# Mutating a minibinder against acetyl-CoA synthetase

Our target is acetyl-CoA synthetase from Burkholderiales, possibly just one domain of it.

Target sequence: MATEDPISCMPPVALKLRDGRWVTVRPVRGDDGDALQAAVGRLSLQSRYSRFMTALHTVPDALLESATHPIAEREFALVVTSDDGAGDRIVAGCRFAPAGHDSQCEFAVTVDDAWQGLGLAKQLMLRLIDSAKAYGYRGIEGHVLASNMAMRGLARHLGFRDSPQPGDWTERLVSLALDGSDGSGVHEAAHP

Starting binder: SASEELRRFRNRVLARLAREFARELLDEGGLSPQQVIRVVRHFFSLFGFPDAGPVVREFLRRQ

A model of the two together, with the target as the first chain:
């Protein structure tokens, strides 16, 4: 019998975006495989993702299993859905998993191009931070393209430090301390 | 714990896939090893396996 923690069983929440559109934010479910497969195909990320998906033809089952069955009390995943008349369509998501050292977790956030600029990434990041604290992580980190000024700015606004990634000038490491001390140094992280 | 053992087993499978994927990307050409590491890490992070980056980095360092 799989153990479910209360955070991963939270009910769906309706959210009105800046442009008036409605979405539902909810934990990922075991039956989201087809919707996730479709969402990855639509990401329309830069040319390197297109080649990546072409080479694979489909997302391997082990990856879909990982994505739809986060390990209780260690991993956390939300999807954001929009009802487009043909059923729920995943338009964004976020997750974290252990980073493998010092009680740290690593997050990822993805928002479909058509849904960017509407406040959704901030909403997802706030939920990631709250859930990482509730799971007992002492820190949360992520890798952001150096050119993604919107996500870097949001991370700094939320108190993350933005650091160089050794050996890769195209990426930044953003990190936030979550343990007992006040980790919300937004101004300090954004300035000198 | 049983959950941690399950996660470790799953992650061994995902690590193997990440190395295979990195090999395929390198064999197709057009990407440097650093670019391959970044692509694989980002893709696998979307599916809950951020450790793919370190796994692939170590794998490619041995090349």
């Amino acid at each position: 019998m799989a153990t479910e923690d209360p955070i991963s069983c939270m009910p769906p929440v309706a959210l009105k975006l800046r442009d008036g559109r409605w979405v539902t934010v909810r934990p990922v479910r075991g039956d989201d495989g087809d919707a996730l497969q479709a969402a990855v195909g639509r990401l329309s990320l830069q040319s390197r993702y297109s080649r990546f998906m072409t080479a694979l033809h489909t997302v391997p089952d082990a990856l879909l299993e990982s994505a739809t069955h986060p390990i209780a009390e260690r991993e956390f995943a939300l999807v954001v859905t929009s009802d487009d008349g043909a059923g729920d369509r995943i338009v964004a998501g976020c997750r974290f998993a252990p980073a493998g050292h010092d009680s740290q977790c690593e997050f990822a956030v993805t928002v479909d191009d058509a849904w960017q600029g509407l406040g959704l990434a901030k909403q997802l990041m706030l939920r990631l931070i709250d859930s990482a604290k509730a799971y007992g992580y002492r820190g949360i980190e992520g890798h952001v393209l150096a050119s993604n000024m919107a996500m870097r700015g949001l991370a700094r606004h939320l108190g993350f430090r933005d650091s160089p990634q050794p050996g890769d000038w195209t990426e930044r490491l953003v990190s936030l301390a979550l343990d007992g001390s006040d980790g919300s140094g937004v101004h300090e992280a954004a300035h000198p | 714990s049983a959950s941690e053992e399950l996660r470790r087993f799953r992650n061994r499978v995902l690590a193997r896939l990440a190395r295979e994927f990195a090999r395929e990307l390198l064999d197709e050409g057009g990407l440097s090893p650093q670019q391959v590491i970044r692509v694989v890490r980002h893709f696998f992070s979307l599916f809950g396996f951020p450790d793919a980056g370190p796994v692939v980095r170590e794998f490619l360092r041995r090349q």

Every structure and outcome here is a computational prediction, and nothing has been measured at the bench.

## 1. R10M, L31G and Q34I

We begin with R10M, L31G and Q34I, which together are predicted to be severely damaging. In the parent, helix 1's R10 rests against target S66 and forms a salt bridge with E75, something methionine cannot do. Loop residue L31 grazes target R51, and helix 2's Q34 meets D168. The variant has no reliable pose, so we cannot apportion blame. We keep the parent.

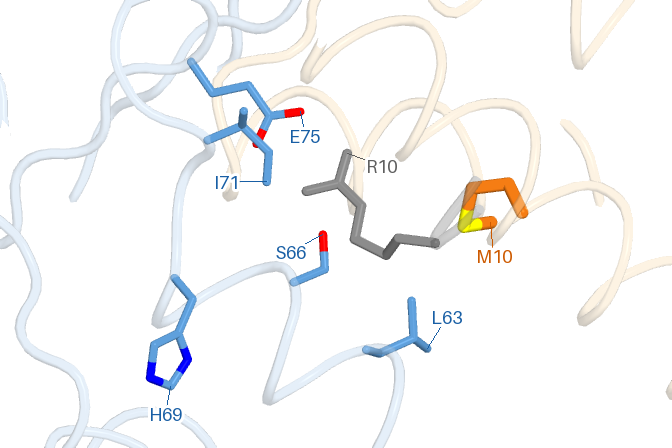
R10M overlaid on the parent's pose, with the old side chain gray, the new one orange, and target residues including S66 and E75 blue. Throughout, dashed lines are the polar contacts of just the one model drawn; a bond that most other predictions lack is treated as absent in the text.

## 2. R10S

R10S alone is expected to reduce affinity sharply, and we discard it. Again the binder finds no convincing placement. Serine is short and neutral, so we can infer that arginine's reach to target S66, its charge pairing with E75, or both help anchor helix 1.

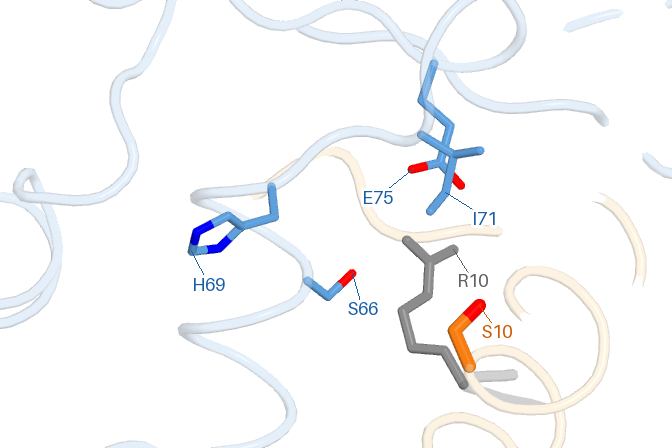
R10S overlaid on the parent's pose, near target S66 and E75.

## 3. L14F and F47K

The pair L14F and F47K is far inferior by the score. The parent's L14, in helix 1, lies against target A62 and L63, while F47, in helix 2, nestles among V40, V59, L63 and A67. Burying a charge there is probably costly, though the bulkier F14 could also interfere. No dependable pose emerges, and the parent stays.

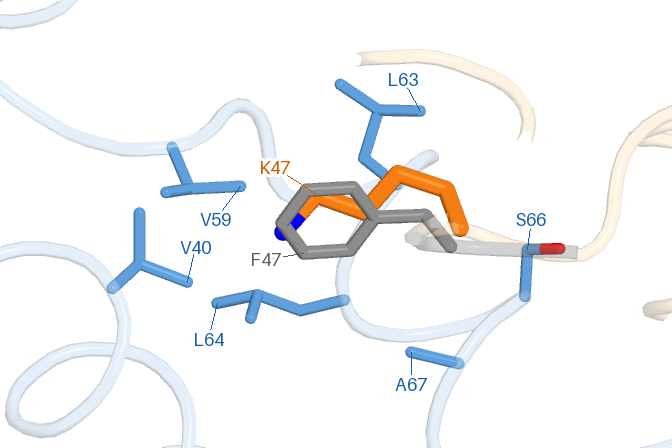
F47K overlaid on the parent's pose, among target V40, V59, L63 and A67.

## 4. L46Q

L46Q is expected to enhance affinity greatly. This helix 2 position keeps its backbone hydrogen bond to target R95 but gives up leucine's packing on T110. Meanwhile, binder L17 gains contact with target P60 and L63. Perhaps a polar side chain suits these polar neighbors and lets the binder settle better, though the local contacts do not explain so large a gain. This becomes the parent.

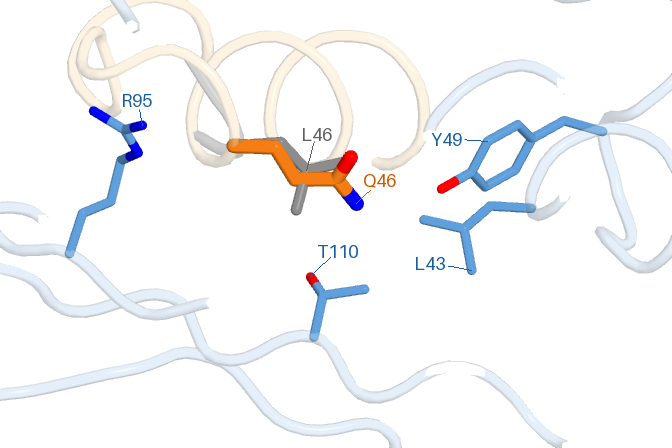
L46Q beside target R95 and T110.

## 5. L25Q, Q34N and F43L

Next come L25Q, Q34N and F43L, predicted to be harmful. Helix 2's F43 spans target F52, M53, L56 and L63, whereas leucine reaches only M53 and L56. Helix 1's position 25 also lets go of F52, and position 34 remains marginal. Thinner hydrophobic coverage plausibly outweighs a new hydrogen bond from binder H42 to target E171. We leave these behind.

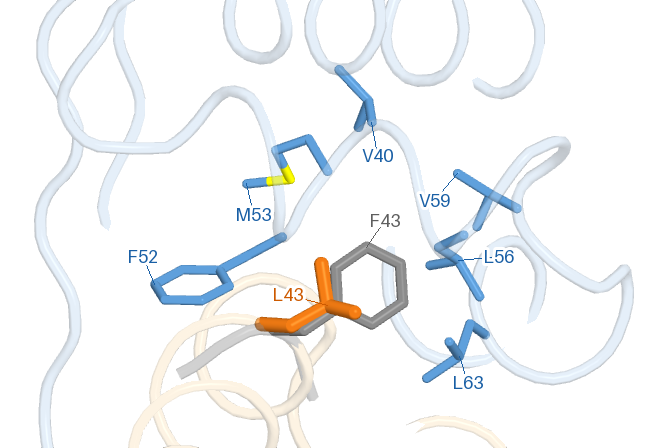
F43L with target F52, M53, L56 and L63.

## 6. S3A and E20R

S3A and E20R, both in helix 1, are predicted to be tolerated, with essentially no change. Position 3 only brushes the target around I71, and position 20 makes no lasting contact with either charge. With nothing gained, we retain the parent.

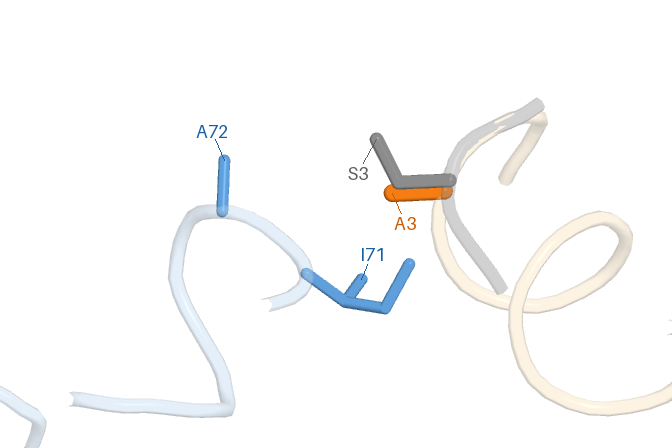
S3A near target I71 and A72.

## 7. R7I and E28V

Combining R7I and E28V in helix 1 is expected to reduce affinity. Isoleucine removes a possible repulsion from target R74 and packs against it and I71, but loses arginine's contact with P98. V28 gives up glutamate's light touch on target R51 and A55. Either loss might matter, and neither mutation is kept.

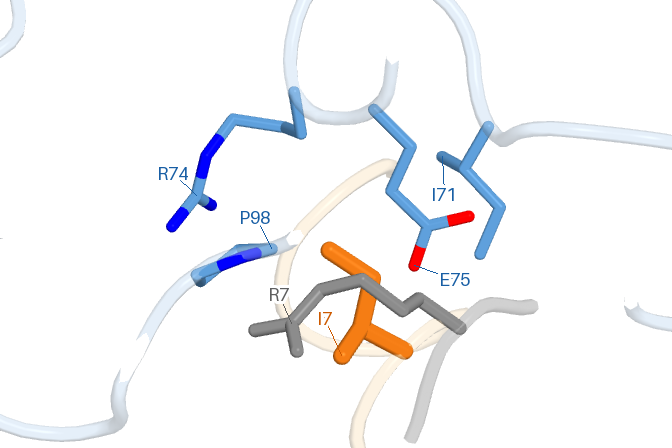
R7I with target I71, R74, E75 and P98.

## 8. L14F, R38K and R41L

L14F, R38K and R41L are predicted to be very harmful, leaving no trustworthy pose. On the parent's helix 2, R38 hydrogen-bonds to target T170 and leans on E171, while R41 meets H143 and forms a salt bridge with E171. Leucine cannot make that bridge, and lysine offers fewer hydrogen bonds. But L14F is present too, so the cause stays uncertain. The parent stands.

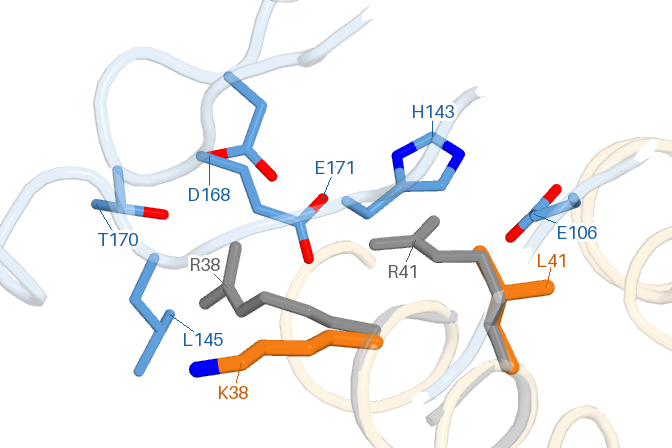
R38K and R41L overlaid on the parent's pose, near target H143, T170 and E171.

## 9. L14M, S45V and D51S

With L14M, S45V and D51S, the variant is inferior by the score. M14 holds target L63 but loses A62, and binder L17 slips off P60, although binder F21 gains L63. Helix 2's V45 picks up target A108, and helix 3's position 51 stays peripheral. A poorer fit along helix 1 may be responsible. We drop all three.

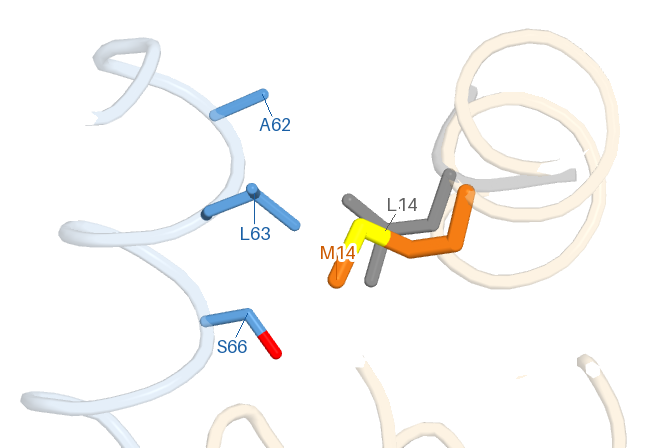
L14M beside target A62, L63 and S66.

## 10. V39T and S45V

V39T with S45V is predicted to be advantageous. On helix 2, T39 preserves valine's contact with target F52. Where S45 merely skims a target strand, V45 packs against E106 and A108, and binder E28 also gains contact with target R51. Valine's extra nonpolar surface is a reasonable explanation, though neither mutation is tested alone. Both enter the new parent.

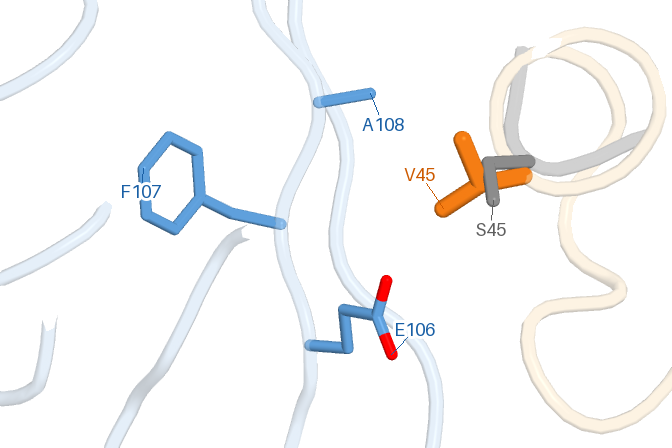
S45V against target E106, F107 and A108.

## 11. E24F, H42L and F44M

Now take E24F, H42L and F44M, predicted to be highly damaging. Helix 1's F24 makes new contacts with target R51, F52 and A55, but binder L25 and T39 lose F52, and E28 loses R51. On helix 2, L42 abandons histidine's contacts with target Y49 and E171, hydrogen bonds included, while M44 still meets L63. The new contacts seem to come at the expense of more useful ones, and we stay with the parent.

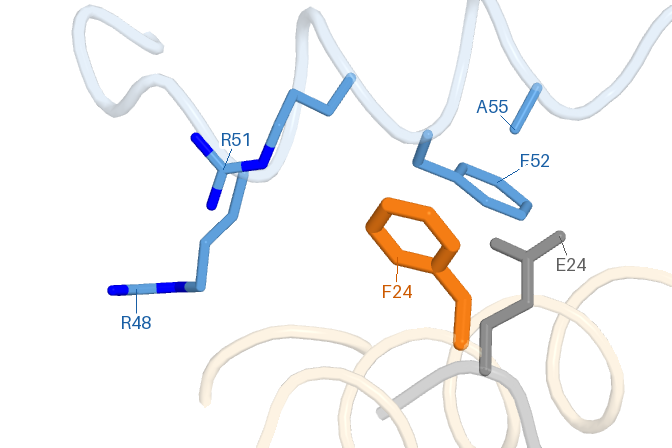
E24F with target R48, R51, F52 and A55.

## 12. R10N, L17F and R38N

R10N, L17F and R38N are expected to reduce affinity substantially. N10 touches target A62 in place of S66 and E75, and binder E4 and L6 lose target R74 and I71. F17 keeps target P60 but trades L63 for L56. N38 exchanges a salt bridge with target D168 for a hydrogen bond and loses T170. Both helices appear less well anchored, so none of this carries forward.

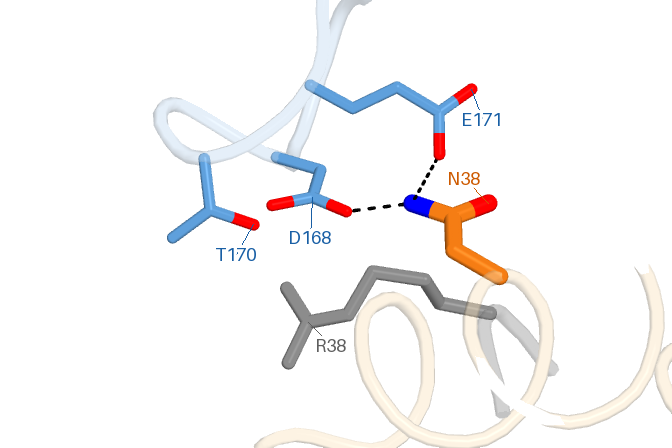
R38N beside target D168, T170 and E171.

## 13. Q34N, R41Q and F44V

The helix 2 trio Q34N, R41Q and F44V ranks far lower, inferior by the score and without a credible pose. Glutamine lacks R41's charge for target E171, while the shorter N34 and V44 may struggle to reach D168 and L63. We cannot separate these effects, and the parent remains.

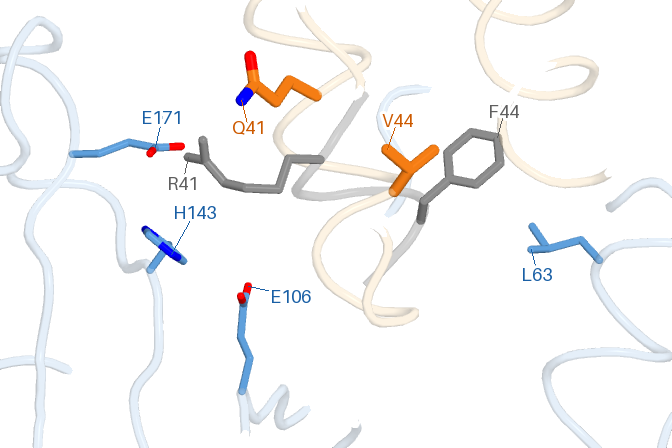
R41Q and F44V with target L63, H143 and E171.

## 14. R10K, F21R and Q34Y

For R10K, F21R and Q34Y, the prediction is strongly harmful. Lysine preserves both the contact with target S66 and the bridge to E75. Helix 1's position 21, however, loses its packing on target F52 and L56, Y34 moves from D168 to G167, and binder E28 loses R51. Placing a charge by that hydrophobic patch is a likely culprit, though lysine is not cleared. We reject the set.

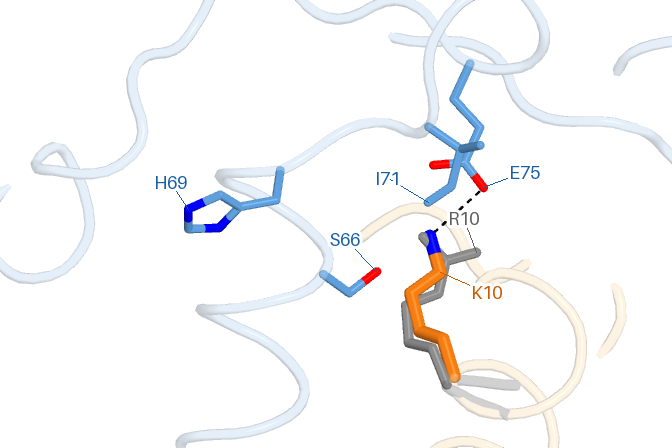
R10K near target S66 and E75.

## 15. L6R, E20R and P50T

L6R, E20R and P50T are predicted to be helpful. R6 still lies against target I71, and R20 has no stable partner. In the loop after helix 2, T50 retains target A97 and E106 and adds a hydrogen bond to P98's backbone, which proline cannot donate. Binder R7 gains a salt bridge to target E75 and Q46 a hydrogen bond to T110, while E28 stops packing on R51. The added polar bonds may explain the gain, and all three mutations join the parent.

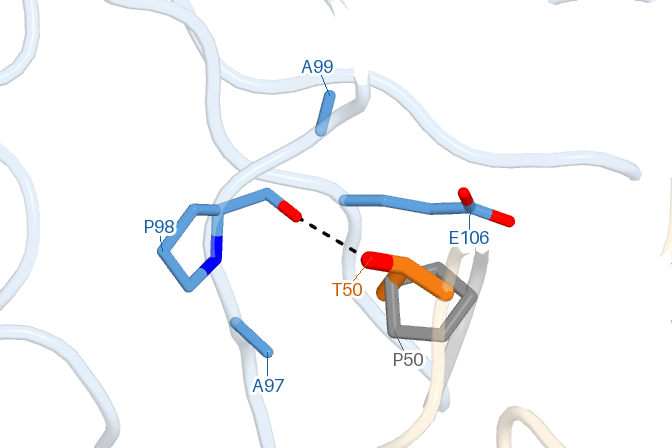
P50T with target A97, P98 and E106.

## 16. E4W, Q34R and F47E

E4W, Q34R and F47E are expected to reduce affinity drastically, and no reliable pose results. Tryptophan cannot make helix 1's salt bridge from E4 to target R74, and R34 changes the side chain facing D168. F47E puts a charge into the hydrophobic pocket around target V40 and L63, as F47K does, suggesting that neither sign suits it, although both come with other mutations. We keep the parent.

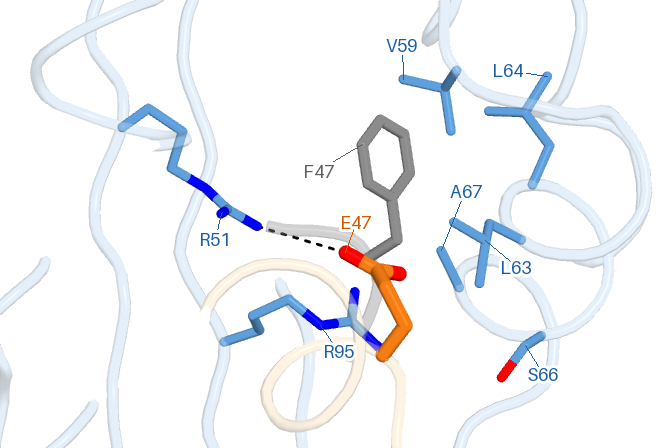
F47E among target V59, L63, S66 and A67.

## What the predictions favor

The best design is variant 15, carrying L6R, E20R, V39T, S45V, L46Q and P50T. It is far superior to the start by the score, and its interface is predicted with confidence.

Final binder: SASEERRRFRNRVLARLARRFARELLDEGGLSPQQVIRTVRHFFVQFGFTDAGPVVREFLRRQ

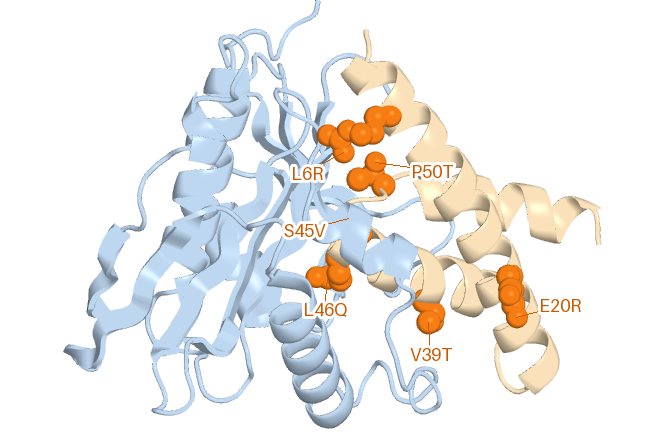
The whole final complex, with the target pale blue, the binder pale orange, and side chains that differ from the start as orange spheres.

The predictions favor a hydrophobic center. Binder F47 fills the pocket of target V40, V59, L63 and A67, with L14, L17, F43 and F44 gathered around target L63, and F21 and F43 on M53.

Around that center, they favor matched charges: binder R7 and R10 with target E75, E4 with R74, R38 with D168, and R41 with E171. Along the target's strands and adjoining loop, they favor a small nonpolar side chain at binder position 45, glutamine at 46 near target T110, and a hydrogen-bond donor at 50 for target P98. Binder positions 3 and 20 look permissive.

They argue against charges at binder positions 21 and 47, smaller side chains at 43 and 44, and removing the salt bridges or H42's contact with target Y49. Only R10S and L46Q are tested alone, so the firmest preferences are for arginine over serine at 10 and glutamine over leucine at 46.